The target, a pyridoxamine 5'-phosphate oxidase family protein from Actinomycetota: MSQNVPLDELETAATAYGDTAYAVINSTEGAPRVTHVRTRFVGELIEILLGRGAASAARSNPSMSLVWPATADQSMSLIADGQAEVLEEPTPETAVRVRVTGAVRHRPAP

The starting binder, a nanobody of 113 residues: DVQLQASGGGSVQAGGSLRLSCVASQNISSLFVIGWYRQVPGSQRERVALIFARLIVYAGSVEGRFTISRDNAKNSIYLQMNNLKPEDSAVYYCRAIDSSEYWGQGTQVTVSS

The site is a patch of strands and neighboring loops, where the target's nonpolar Ile48, Leu49, Leu87, Ala95 and Val96 lie among basic Arg38, Arg40 and Arg97 and acidic Asp19, Glu47, Glu88 and Glu93. The nanobody meets it with all three binding loops, CDR1 to CDR3, and with framework Arg47. Residues are numbered sequentially along each chain, not by an antibody convention.

All structures and binding effects here are model predictions, so experiments might tell a different story. Each variant is made from the best design so far, called the parent, and compared with it.

V57I/S99N comes out ahead in the prediction. In CDR2, the slightly larger Ile57 rests against target Glu93, as valine does. In CDR3, Ser99 only grazes target Arg97, whereas the longer Asn99 hydrogen-bonds to it. Meanwhile, binder Arg47 loses its hydrogen bonds to target Thr91 and the Glu93 backbone, and its packing against Glu93. Either swap could supply the gain, and both pass into the new parent.

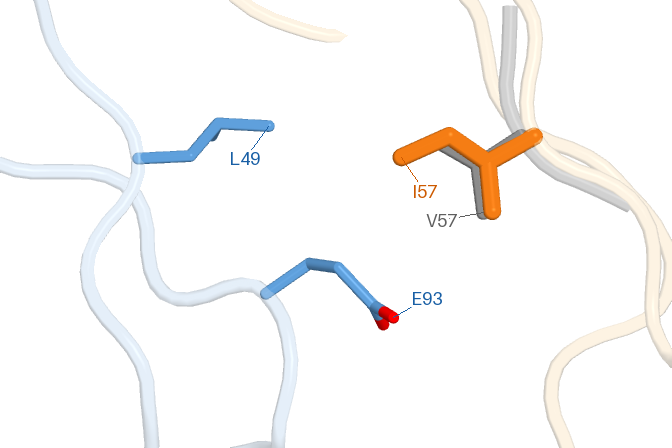
V57I is shown with the old side chain in gray, the new one in orange, and target Leu49 and Glu93 in blue. Each close-up shows one of several predicted models, with close polar atoms joined by dashes; only those that persist from model to model count as bonds in the text.

With F52D, predicted binding is greatly reduced. The parent's Phe52, in CDR2, lies against target Arg38, Arg40, Glu47, Ile48 and Leu49, and with aspartate the binder cannot be placed reliably. An acid might seem suited to the arginines, but the ring's broad nonpolar surface probably matters more.

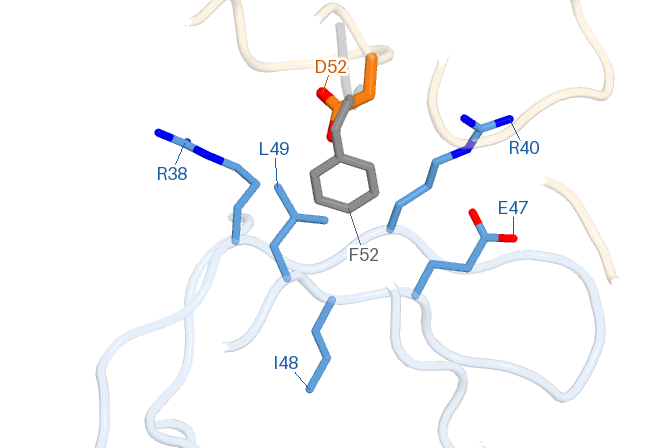
F52D is overlaid on the parent's pose, beside target Arg38, Arg40, Glu47, Ile48 and Leu49.

I97K is far inferior by the score. Binder Ile97, in CDR3, nestles against target Leu87, Glu88 and Ala95, while the lysine variant has no dependable binding mode. Burying a charge beside leucine and alanine likely costs more than the nearby glutamate could repay.

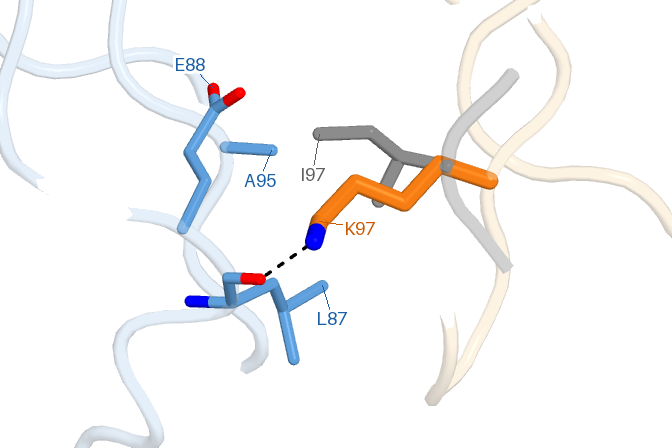
I97K is shown with target Leu87, Glu88 and Ala95.

S29D/I97V leaves predicted binding essentially unchanged. Position 29, in CDR1, keeps its backbone hydrogen bond to target Arg40. The smaller Val97 still touches target Leu87 but lets go of Glu88 and Ala95, while binder Arg47 regains its packing against target Glu93. These effects may be small or may cancel, and neither swap is kept.

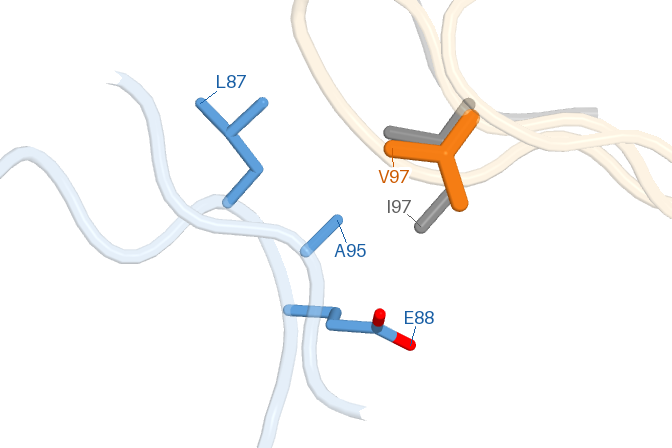
I97V appears beside target Leu87, Glu88 and Ala95.

F32N falls far behind in the prediction. Phe32, in CDR1, spreads across target Glu47, Leu87, Ala95, Val96 and Arg97. With asparagine the binder's placement becomes uncertain, suggesting that a small polar amide cannot cover this largely nonpolar patch.

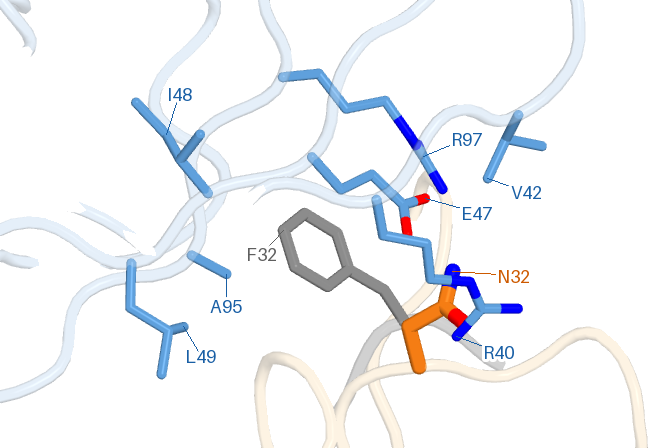
F32N is overlaid on the parent's pose, near target residues including Glu47, Ala95 and Arg97.

F52N sharply reduces predicted binding. The binder again gives up the ring that spans the target's strands around Arg40 and Leu49, and no trustworthy complex emerges. Asparagine is close to aspartate in size but neutral, so the shared problem appears to be the missing ring rather than charge.

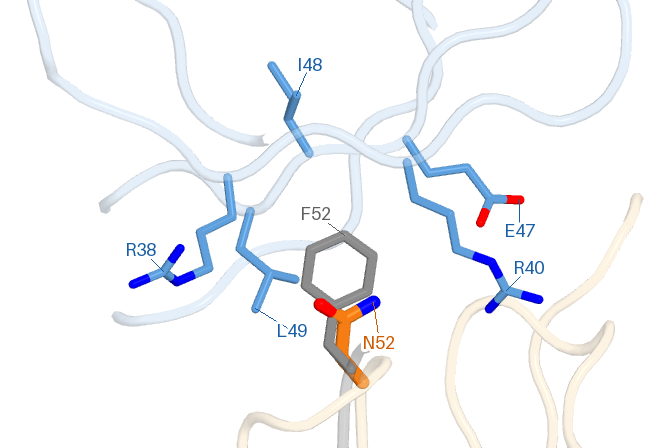
F52N is drawn among target Arg38, Arg40, Glu47, Ile48 and Leu49.

D98L is superior by the score. Asp98, in CDR3, makes both a backbone hydrogen bond and a salt bridge with target Arg97, and leucine keeps only the former. The contacts do not explain the gain, although a salt bridge can be worth little once the cost of stripping water from its charges is paid. Leu98 is carried forward.

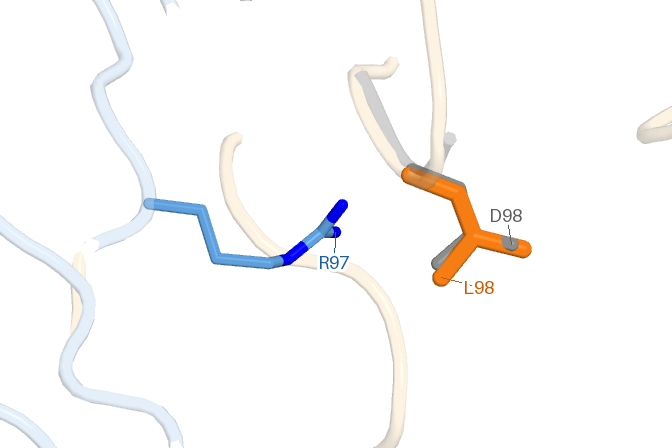
D98L is shown next to target Arg97.

With L55D, predicted binding is improved. Leu55, in CDR2, hardly reaches target Leu49, whereas Asp55 lies against target Arg38 and forms a salt bridge with it. Binder Arg54 now leans on Arg38 too. An underused nonpolar side chain seems to have become a useful charge partner, and this variant becomes the parent.

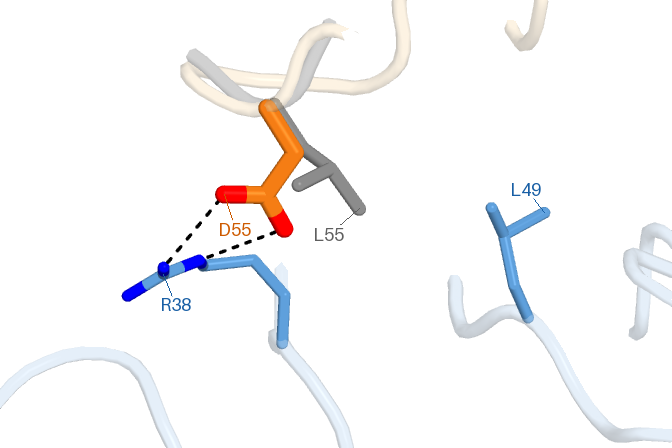
L55D appears with target Arg38 and Leu49.

R54D/D55Y comes out behind in the prediction. In CDR2, Arg54 forms a salt bridge with target Asp19 while lying against the like-charged Arg38. Aspartate might be expected to relieve that repulsion, but Asp54 finds no lasting partner. Tyr55 still touches target Arg38 without pairing with its charge. Either lost salt bridge could contribute.

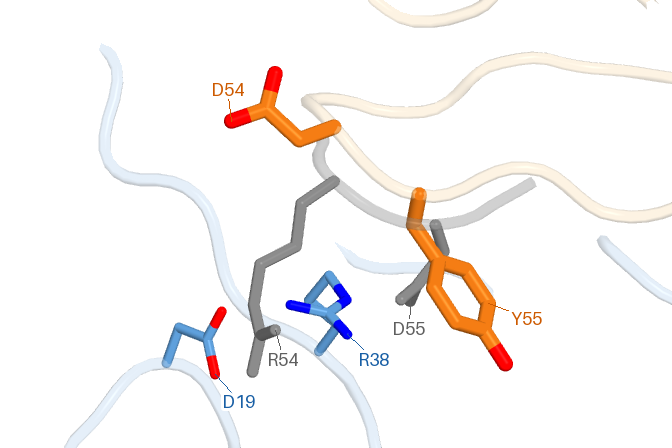
R54D and D55Y are shown with target Asp19 and Arg38.

E101L is about level with the parent by the score. Glu101, in CDR3, sits near the like-charged target Glu88, and leucine replaces that apparent repulsion with a packing contact. The two acids may cost little to begin with, perhaps because water screens them. The parent keeps its glutamate.

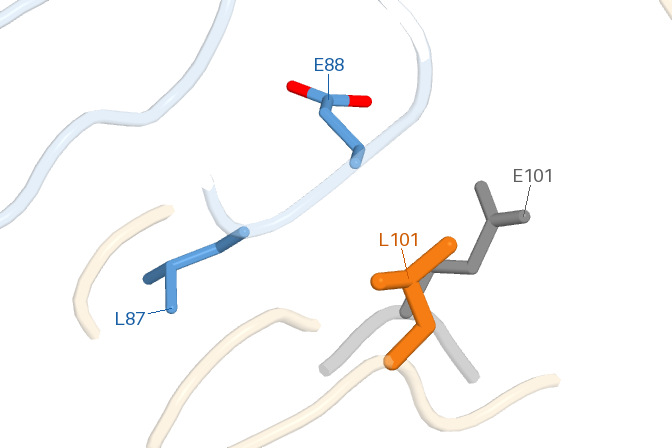
E101L is drawn beside target Leu87 and Glu88.

D55Y alone is inferior by the score. Tyrosine touches target Asp19 and Arg38 and hydrogen-bonds to Asp19, but the salt bridge to Arg38 disappears, as does binder Arg54's packing there. The added contacts apparently do not make up for a well-placed charge.

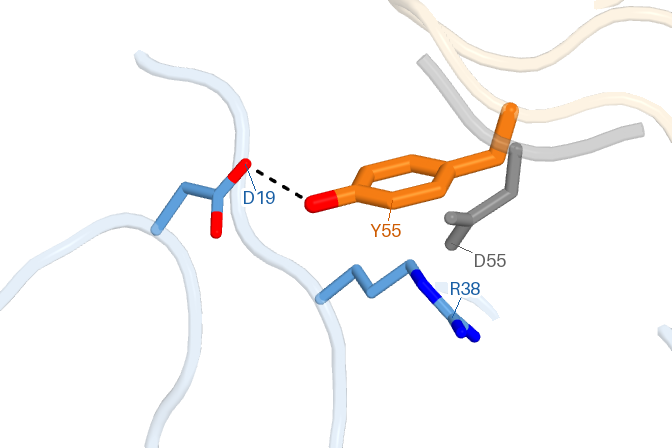
D55Y appears beside target Asp19 and Arg38.

For R54Y, predicted binding is much reduced. Tyr54 rests against target Asp19 but gives up arginine's salt bridge to it and the packing against target Arg38. Those interactions seem to outweigh any penalty for placing two arginines close together.

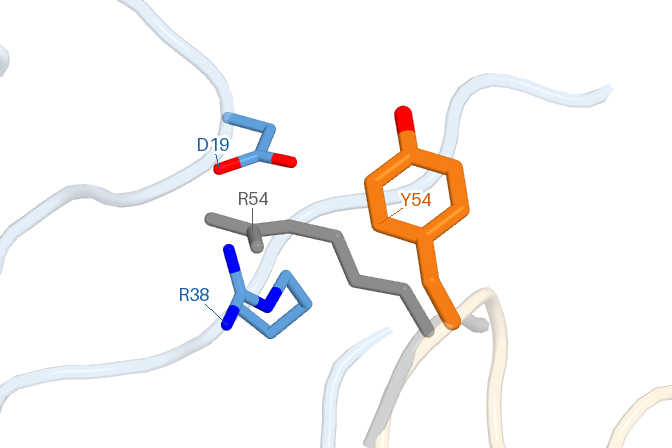
R54Y is shown near target Asp19 and Arg38.

F52D, now made in the current parent, again lands far behind in the prediction. Without the ring against target Arg38, Arg40 and Glu47 through Leu49, the complex is uncertain. The swaps adopted in the meantime do not compensate.

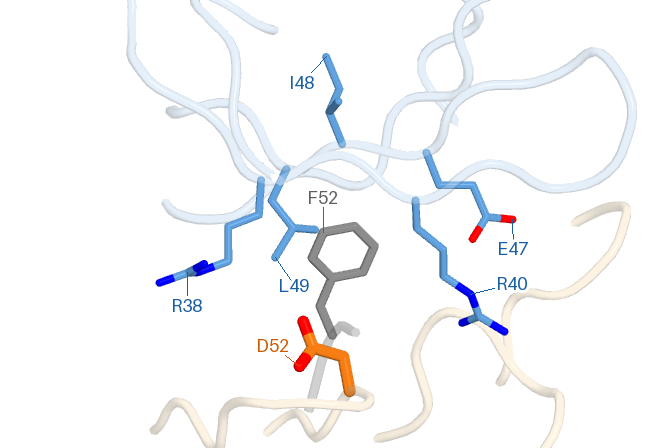
F52D is drawn with target Arg38, Arg40, Glu47, Ile48 and Leu49.

F32N, repeated on this parent, is far inferior by the score. Here Phe32 covers target Glu47, Ile48, Leu87, Ala95 and Val96, and asparagine once more yields no convincing arrangement. Binder Phe32 and Phe52 both behave like anchors, neither sufficient without the other.

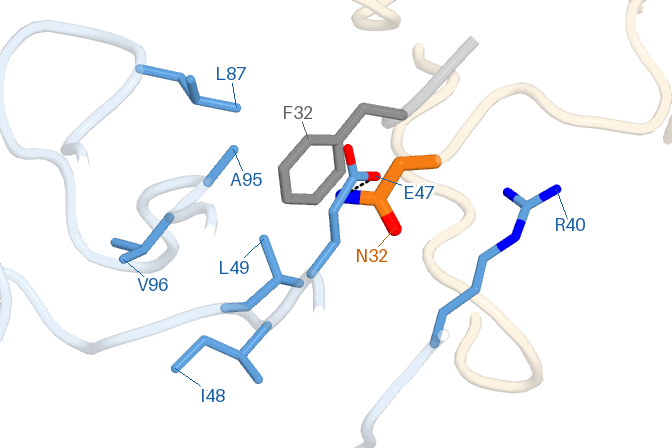
F32N appears among target residues including Glu47, Ile48, Leu87, Ala95 and Val96.

F32W/R95S greatly reduces predicted binding. It enlarges the ring facing target Leu87 and Val96 and removes the CDR3 arginine that pairs with target Glu88, leaving no reliable placement. Tryptophan may be too bulky, the salt bridge may be important, or both, since neither swap is tested alone.

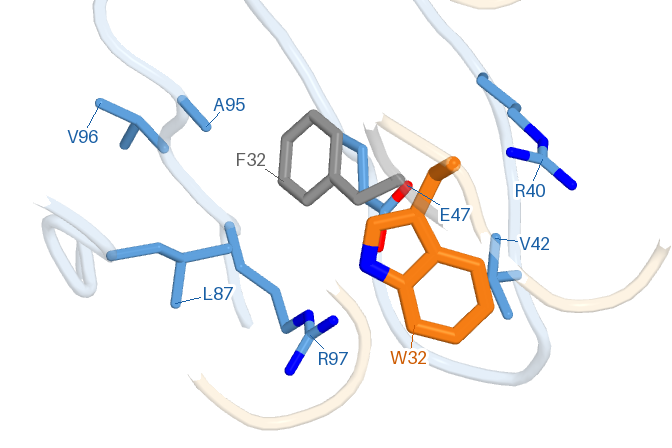
F32W is shown among target residues including Glu47, Leu87, Ala95 and Val96.

D55Y/I97V comes out far behind in the prediction. Tyr55 again trades the salt bridge with target Arg38 for a hydrogen bond to Asp19, and binder Arg54 loses its packing against Arg38. Val97 retains target Leu87 and Ala95 but not Glu88. The drop exceeds that of D55Y alone, so valine seems costly here, although it is tolerated alongside S29D in an earlier parent.

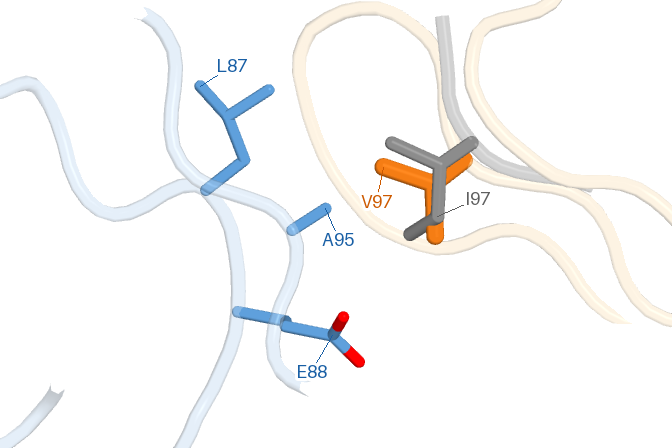
I97V is drawn with target Leu87, Glu88 and Ala95.

By the score, D55L/I97L is far inferior. Leu55 only brushes target Arg38 and Leu49, forfeiting the salt bridge, while Leu97 touches the same target residues as isoleucine. Binder Asn99 regains a hydrogen bond to target Arg97, and binder Phe32 loses target Ile48. Undoing L55D probably explains part of the drop, and leucine's different branching at position 97 may add to it.

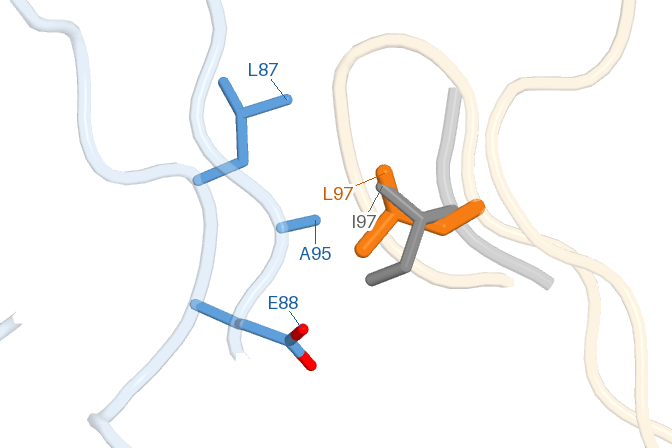
I97L appears next to target Leu87, Glu88 and Ala95.

With D55A, predicted binding is reduced. Alanine scarcely reaches target Arg38 and cannot pair with its charge. Small, aliphatic and aromatic side chains all trail aspartate here, which points to the negative charge as the useful feature.

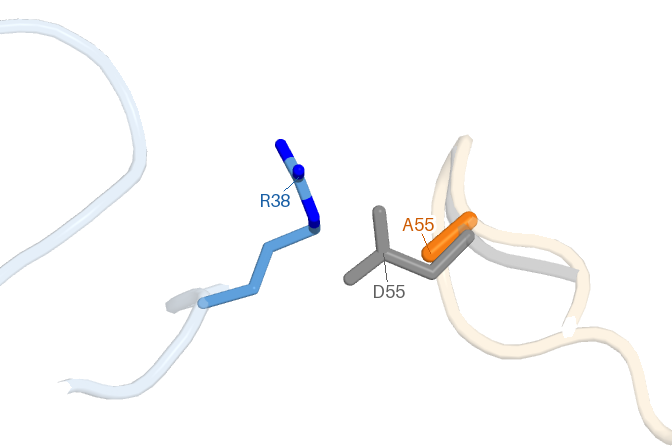
D55A is shown beside target Arg38.

L31E finishes far behind in the prediction. Leu31, in CDR1, has a backbone hydrogen bond to target Arg40, but with glutamate the binder shifts and the bond goes to target Arg97 instead. Binder Tyr37 and Arg47 gain polar contacts with target Glu88, and Arg47 with the Glu93 backbone, while binder Phe32 comes away from target Glu47, Ile48 and Leu87. Displacing that anchor is the likely cost, so a side chain can matter even where the contact runs through the backbone.

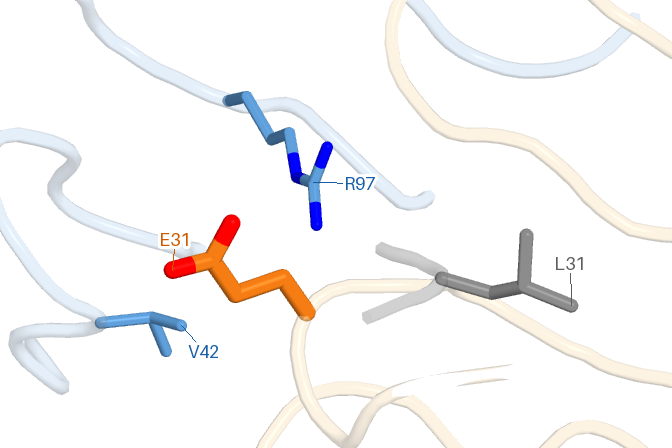
L31E is shown with the parent overlaid on the new pose, near target Val42 and Arg97.

The best design overall carries L55D/V57I/D98L/S99N and is far superior to the start by the score, with a confidently predicted interface.

Its sequence: DVQLQASGGGSVQAGGSLRLSCVASQNISSLFVIGWYRQVPGSQRERVALIFARDIIYAGSVEGRFTISRDNAKNSIYLQMNNLKPEDSAVYYCRAILNSEYWGQGTQVTVSS

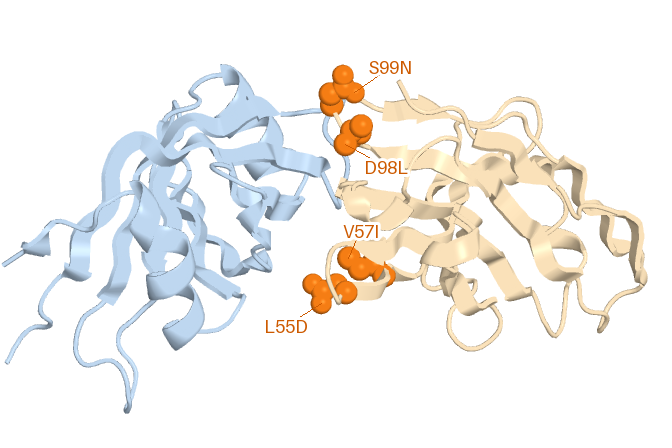
The whole final complex shows the target in pale blue, the binder in pale orange, and the side chains that differ from the start as orange spheres.

Against this target, the predictions favor a nonpolar core of binder Phe32, Phe52 and Ile97, with the rings spread over the strands and isoleucine against target Leu87 and Ala95. Around it they favor matched charges, especially binder Arg54 opposite target Asp19 and binder Asp55 opposite target Arg38. Binder Arg47 and Arg95 pair with target Glu93 and Glu88, respectively, though their individual worth is untested. Leucine is preferred to aspartate at binder position 98, and Ile57 and Asn99 are supported only as a pair.

The changes to avoid in the binder are small polar residues in place of either phenylalanine, lysine at 97, glutamate at 31, and loss of the charge at 54 or 55. Even valine or leucine at 97 looks risky, and removing a nearby like charge, at 54 or 101, brings no predicted benefit in these variants.